# Side-chain chemistry of a nanobody against acylphosphatase

This site on a Bacillota acylphosphatase poses a mixed chemical problem: hydrophobic side chains on its helices and an adjoining loop lie beside both positive and negative charges. A binder must cover the greasy surface without leaving buried polar groups unpaired.

Target sequence: MITLQLNVYGFVQGVGFRFFTQRLADSYGDLTGFVKNEMDGSVTIEVRGPKQSVMKFVEDVKRSPAPSGHVDRVSITEIVDEKSYNGFKVIGY

Starting nanobody: QVQLQESGGGLVQAGGSLRLSCAASGNISSIHVMGWYRQAPGKEREFVAAIFRNGATVYADSVKGRFTISRDNAKNTVYLQMNSLKPEDTAVYYCASNFREYWGQGTQVTVSS

Predicted complex (target, then binder):
């Protein structure tokens, strides 16, 4: 089990990005976390699960889950503290 | 690596129906979403529908209520049932996996009035 924070930059707000990201995460069956819009136009994702699932999820995010969106860059940080999440949520904002 | 092969395109009269198929092969376990996109002459490629591994579906507004995406896991095949077809549905239809990671070669759908 690993936990990553992704900071996602590009054309990623106003295009359904959070909706499609949640659908993607749920399709794994073993991922928890959240997706949130940031005030600077980026998206933050925290994702927890088996390393294989998390790393594949990151690759899928880089291609933009949203059909009308585009991902330019993803910054990745490992969260080493124990965090728990209830499902994979879209956080408003 | 994933390979995608579309079939089922053709010429159909407005109001008619057509069913597209997309057979997947290769590393099937890596596929979490299969989708259909289309490109009309002079237009950008646009999203049509997607089906996720857990069975959830999403549709573009322009096709809701007329098109249905489904999956046969035994055959690793995704279908797009297109009903009540209109001339504006004329396009090359592409199957794609994992948000455009892999693409099929496309199948032409032509809807005549």
């Amino acid at each position: 089990m690993i936990t990553l924070q992704l900071n996602v930059y590009g054309f990623v707000q106003g295009v359904g990005f959070r909706f499609f990201t949640q659908r993607l995460a749920d399709s794994y069956g073993d991922l928890t976390g959240f997706v949130k819009n940031e005030m600077d136009g980026s998206v933050t994702i925290e994702v927890r699960g088996p390393k294989q699932s998390v790393m594949k999820f990151v690759e899928d995010v880089k291609r933009s889950p949203a059909p009308s969106g585009h991902v330019d860059r993803v910054s990745i940080t490992e969260i080493v503290d124990e965090k728990s999440y209830n499902g994979f949520k879209v956080i408003g904002y | 690596q994933v390979q995608l092969q579309e079939s089922g395109g053709g010429l159909v009269q407005a109001g008619g129906s057509l069913r597209l198929s997309c057979a997947a092969s290769g590393n099937i376990s890596s596929i979490h979403v299969m989708g259909w996109y289309r490109q009309a002459p002079g237009k950008e490629r646009e999203f049509v529908a997607a089906i996720f591994r857990n069975g959830a579906t999403v549709y573009a507004d322009s096709v809701k209520g007329r098109f249905t995406i489904s999956r046969d896991n035994a055959k690793n095949t995704v279908y797009l049932q297109m009903n009540s077809l209109k001339p504006e549905d004329t396009a090359v239809y592409y199957c794609a996996s994992n948000f455009r990671e892999y693409w099929g070669q496309g199948t032409q759908v032509t809807v005549s009035s």

All structures and changes in binding are predicted, not measured. Numbering is sequential along each chain, following no antibody scheme. Each mutant derives from the incumbent, the best design so far, and alters the binder's complementarity-determining regions (CDRs).

## Mutant 1

With Phe52→Val/Asn54→Val/Glu101→Ser installed, the nanobody is predicted to be a far inferior binder. In the incumbent, CDR2 residue Phe52 rests against target Arg23, Leu24 and Ser27, and its neighbor Asn54 also meets that serine. CDR3 residue Glu101 forms salt bridges with target Lys56 and Arg63. The replacements plausibly sacrifice packing and charge pairing, but the mutant cannot be placed reliably.

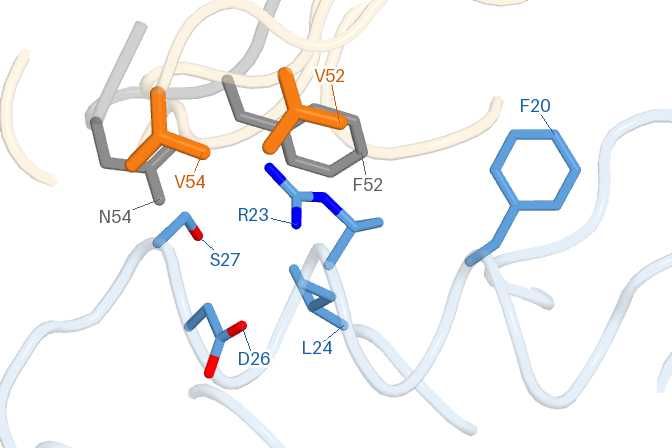
Phe52→Val/Asn54→Val, with old side chains gray, new ones orange, and target residues including Arg23, Leu24 and Ser27 blue. These views use one predicted model apiece and draw its polar contacts as dashes; the description keeps to bonds found in a majority of the models.

## Mutant 2

His32→Asn/Glu101→Ala is evaluated, and predicted binding is much looser than the incumbent's. CDR1 position 32 trades packing against target Tyr28 for hydrogen bonds to Tyr28 and Asp60. Binder Ala101 still touches target Arg63 but cannot form salt bridges, and binder Asn98 loses its backbone hydrogen bond to that arginine. The new bonds apparently fail to compensate.

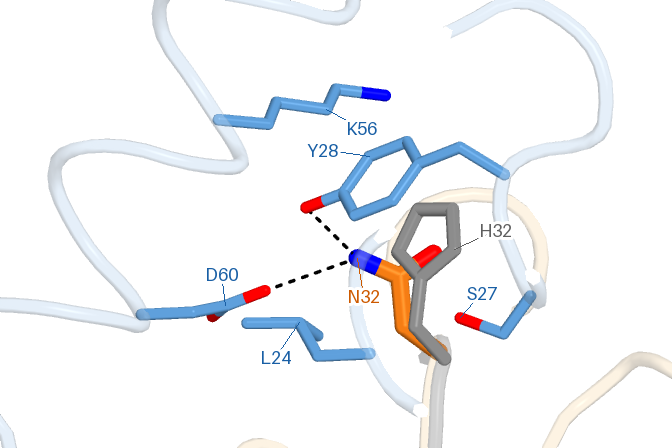
His32→Asn with target Tyr28 and Asp60.

## Mutant 3

Arg53→His/Phe99→Gly/Glu101→Val, within CDR2 and CDR3, disfavors modelled binding. The nanobody docks differently, and its position 53, formerly grazing target Ser27, hydrogen-bonds to target Asp60. Binder Phe99's packing against target Leu24 and Pro65 gives way to a backbone-to-backbone hydrogen bond with target Gly69, while Val101 finds no lasting partner. Losing these CDR3 anchors may permit the rearrangement.

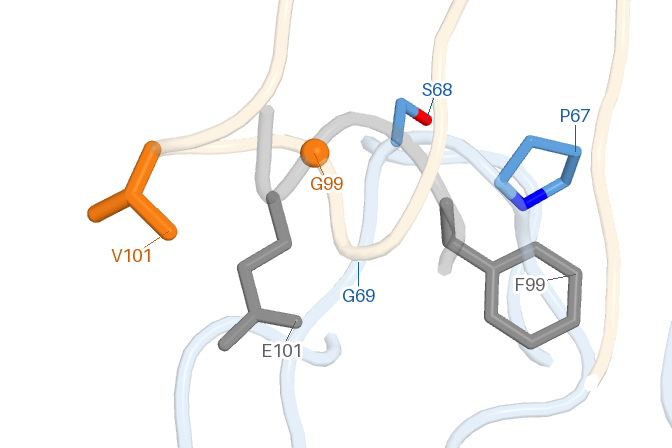
Phe99→Gly/Glu101→Val with target Pro67, Ser68 and Gly69, the incumbent overlaid on the mutant's pose.

## Mutant 4

Assessed with Ser30→Asp/Asn98→Ala/Glu101→Ala, the binder is predicted to underperform the incumbent. Asp30 in CDR1 gains a salt bridge to target Lys56. However, binder Ala98 keeps only its backbone bond to target Arg63, giving up packing against Asp60, and Ala101 scarcely reaches that arginine. The CDR3 losses seem to outweigh gains elsewhere.

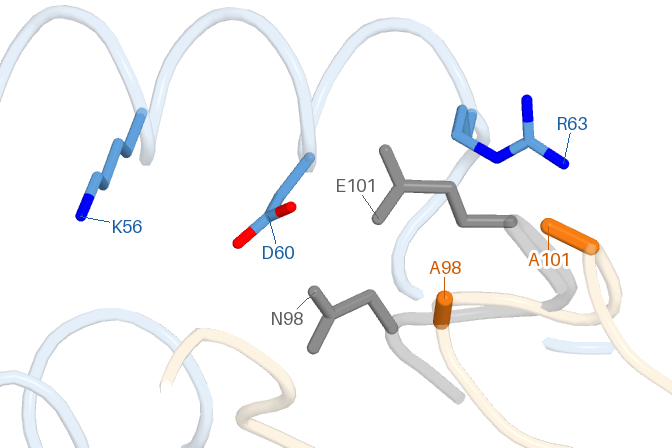
Asn98→Ala/Glu101→Ala with target Lys56, Asp60 and Arg63.

## Mutant 5

Modelling Phe52→Gly/Arg53→Asp/Glu101→Ile suggests much poorer binding. Binder Asp53 pairs with target Arg23, but glycine cannot replace the ring's packing, and Ile101 makes no persistent contact. The nanobody shifts, its Tyr37 and Ala50 meeting target Pro67 and Phe20 as its His32 leaves target Tyr28.

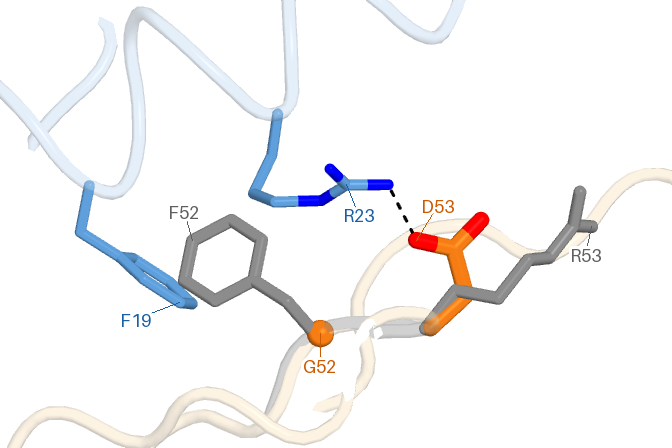
Phe52→Gly/Arg53→Asp with target Phe19 and Arg23, the incumbent overlaid on the mutant's pose.

## Mutant 6

With Asn54→Asp/Phe99→Leu installed, the nanobody is predicted to be a superior binder. Its Asp54 preserves the packing against target Ser27. In CDR3, Leu99 retains target Leu24 and Pro65 and adds Asp60, while Glu101 no longer sits near that like-charged aspartate. A branched aliphatic side chain may fit better than a ring, although neither change is isolated. Both are carried forward.

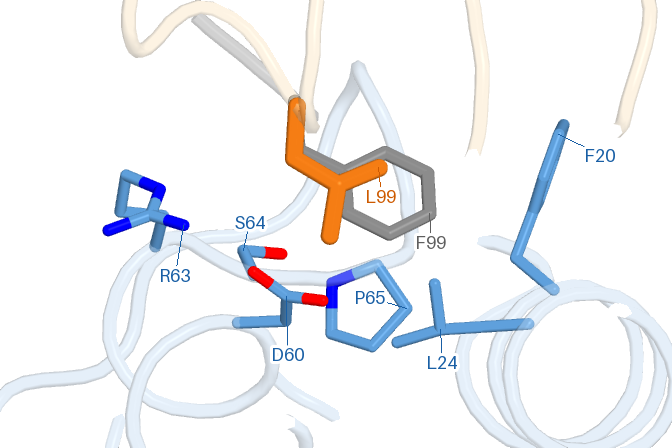
Phe99→Leu with target Leu24, Asp60 and Pro65.

## Mutant 7

Phe52→Leu/Glu101→Gly is evaluated, giving far looser computed binding than the new incumbent. No dependable pose emerges. Leucine remains hydrophobic but lacks the flat face presented to target Arg23, Leu24 and Ser27, and glycine cannot keep the salt bridge to target Arg63. Either loss could matter.

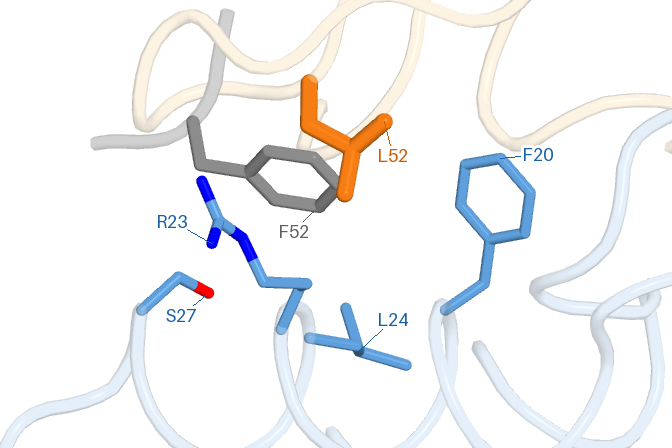
Phe52→Leu with target Arg23, Leu24 and Ser27.

## Mutant 8

Phe52→Trp/Val58→Phe/Arg100→Thr, within CDR2 and CDR3, strongly disfavors predicted binding. The incumbent's Val58 lies against target Phe19 and Phe20, and its Arg100 hydrogen-bonds to the backbone of target Arg63 and Ser64. Bulkier residues at 52 and 58 might crowd the helix, and threonine may be too short, but the mutant's placement is uncertain.

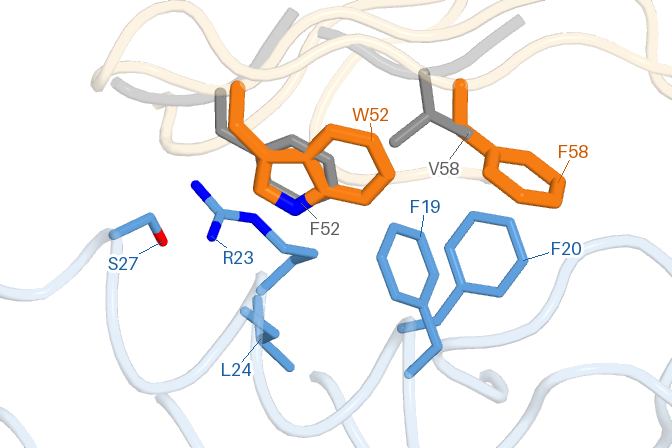
Phe52→Trp/Val58→Phe with target Phe19, Phe20 and Arg23.

## Mutant 9

Assessed with His32→Phe/Asp54→Asn, the binder falls far below the incumbent in prediction. The outgoing residues pack against target Tyr28 and Ser27, respectively. Because the starting design accommodates Asn54, suspicion falls on the larger, nonpolar ring at 32, though there is no trustworthy pose to confirm this.

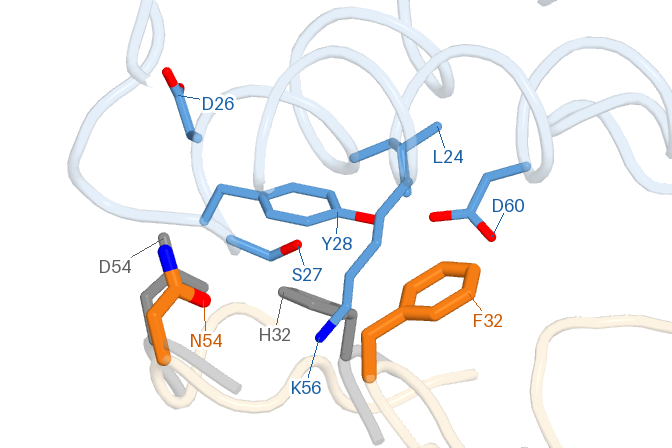
His32→Phe/Asp54→Asn with target Ser27 and Tyr28.

## Mutant 10

Modelling Phe52→His/Val58→Ser/Asn98→Tyr suggests much poorer binding. The CDR2 changes put polar groups where hydrophobic ones meet target Leu24, Phe19 and Phe20, while tyrosine adds bulk where the binder's backbone bonds to target Arg63. Each could be costly, but the docking remains unresolved.

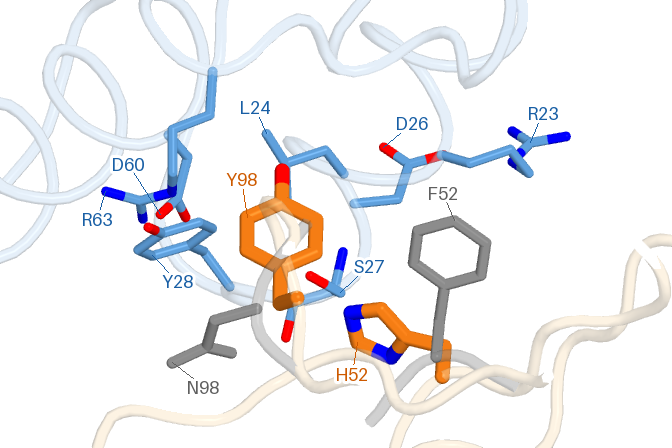
Phe52→His/Asn98→Tyr overlaid on the incumbent's pose, with target Leu24, Asp60 and Arg63.

## Mutant 11

With Leu99→Tyr/Arg100→Ser installed, the nanobody is expected to be a far inferior binder. Tyrosine may be awkward in leucine's space among target Leu24, Asp60 and Pro65, and serine probably cannot reach the backbone of target Arg63 and Ser64. Without a credible pose, both explanations stay tentative.

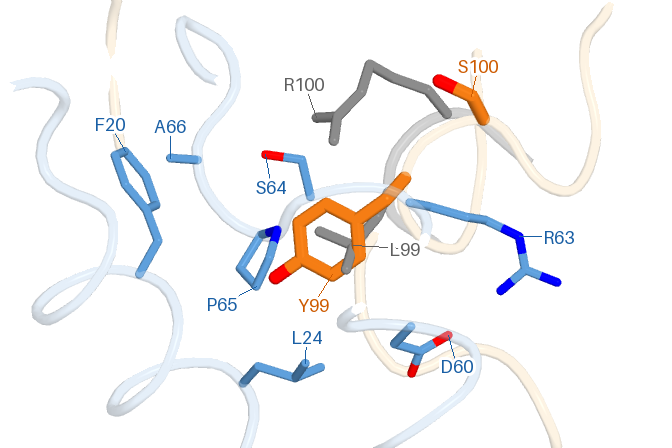
Leu99→Tyr/Arg100→Ser with target Leu24, Arg63, Ser64 and Pro65.

## Mutant 12

His32→Arg/Leu99→Phe is evaluated, and modelled binding is much looser than the incumbent's. Binder Arg32 adds a hydrogen bond to target Tyr28 and a salt bridge to Asp60, but approaches the target's positive Lys56 and Arg63. Binder Phe99 loses contact with Asp60. In CDR2, Asp54 exchanges target Ser27 for a salt bridge with Arg23, and Phe52 leaves target Leu24 and Ser27. Repulsion and lost packing plausibly outweigh the new pairs.

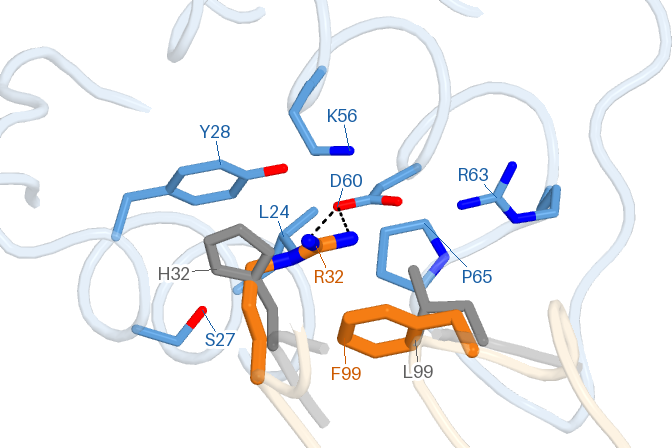
His32→Arg/Leu99→Phe with target Tyr28, Lys56, Asp60 and Arg63.

## Mutant 13

Ser30→Ala/Arg100→Thr, within CDR1 and CDR3, strongly disfavors computed binding. Binder position 30 only brushes target Lys56 either way, whereas Thr100 loses the hydrogen bonds to the target loop's backbone. Binder Asn98 and Leu99 also release target Arg63 and Leu24, respectively, although Asp54 gains a salt bridge to target Arg23. Arg100 may therefore help seat its CDR3 neighbors.

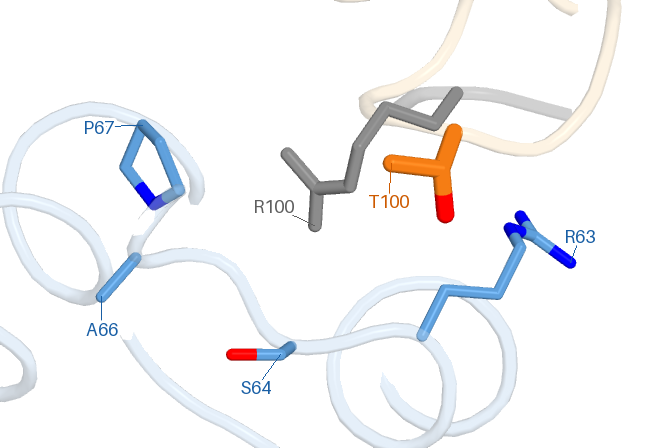
Arg100→Thr with target Arg63 and Ser64.

## Mutant 14

Assessed with Phe52→Tyr/Asn98→Asp, the binder is predicted to outperform the incumbent. Its Tyr52 preserves the ring's packing against target Arg23, Leu24 and Ser27. Its Asp98 keeps the backbone bond to target Arg63 and adds a salt bridge to Lys56. Adding complementary charge with little alteration of shape may explain the gain, though tyrosine could contribute. Both changes are retained.

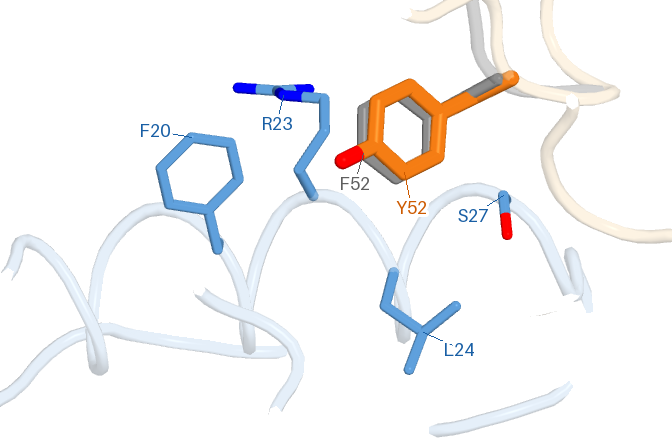
Phe52→Tyr with target Arg23, Leu24 and Ser27.

## Mutant 15

Modelling Ser30→Asp/Leu99→Val/Glu101→Gln suggests better binding. Binder Asp30 now packs against target Lys56. Val99 keeps target Leu24 and Asp60, exchanging Pro65 for packing and a backbone hydrogen bond with target Arg63. Binder Gln101 still lies against that arginine, with a hydrogen bond replacing the salt bridge, so a charge at 101 appears dispensable here. The changes share the credit and are all carried forward.

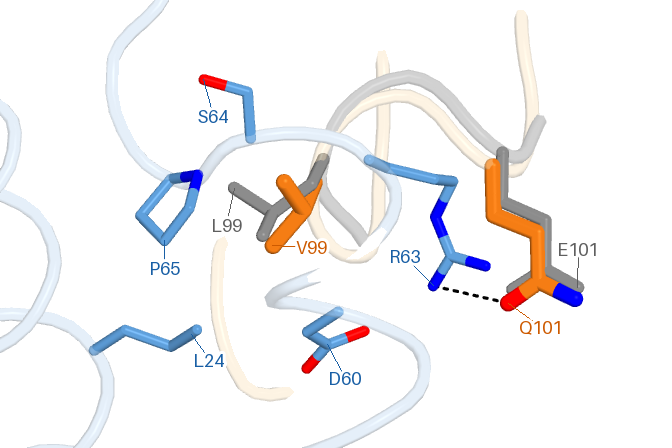
Leu99→Val/Glu101→Gln with target Leu24, Asp60 and Arg63.

## Mutant 16

With Tyr52→Leu/Asp98→Ser/Gln101→Ile installed, the nanobody is predicted to bind far less well than the incumbent. It forfeits the ring against the target helix, the charge paired with target Lys56 and the amide bonded to target Arg63. Its position is too uncertain to apportion the damage.

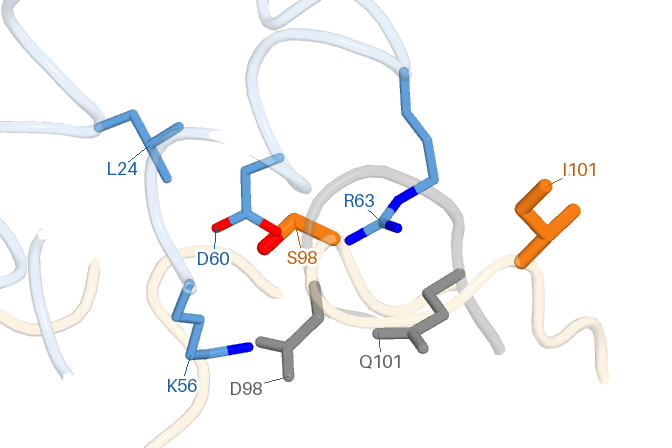
Asp98→Ser/Gln101→Ile overlaid on the incumbent's pose, with target Lys56 and Arg63.

## What the target wants

Mutant 15 is the overall best, with far better predicted binding than the start and a confidently modelled interface. It carries Ser30→Asp/Phe52→Tyr/Asn54→Asp/Asn98→Asp/Phe99→Val/Glu101→Gln.

Final sequence: QVQLQESGGGLVQAGGSLRLSCAASGNISDIHVMGWYRQAPGKEREFVAAIYRDGATVYADSVKGRFTISRDNAKNTVYLQMNSLKPEDTAVYYCASDVRQYWGQGTQVTVSS

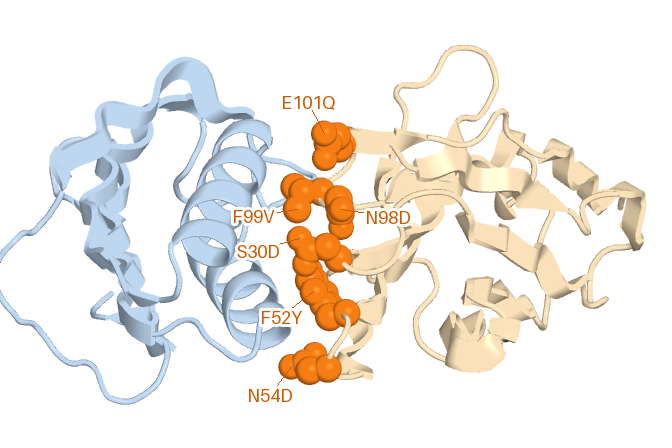
The final complex, target pale blue and binder pale orange, with side chains differing from the start as orange spheres.

No change is tested alone, so positional preferences are inferences. Against the target helix spanning Phe19 to Tyr28, the predictions favor tyrosine or phenylalanine at binder position 52, flanked by His32, Asp54 and a compact, hydrophobic Val58. Framework Phe47 covers target Phe20 and Pro67.

Around target Lys56, Asp60 and Arg63, they favor aspartates at binder positions 30 and 98, a branched aliphatic residue at 99, arginine at 100 to reach the loop backbone, and glutamine or glutamate at 101.

They disfavor removing or greatly enlarging the ring at 52, shortening 100, placing small or nonpolar residues at 101, and introducing arginine at 32. New salt bridges accompany predicted improvement only when the surrounding packing and hydrogen bonds survive.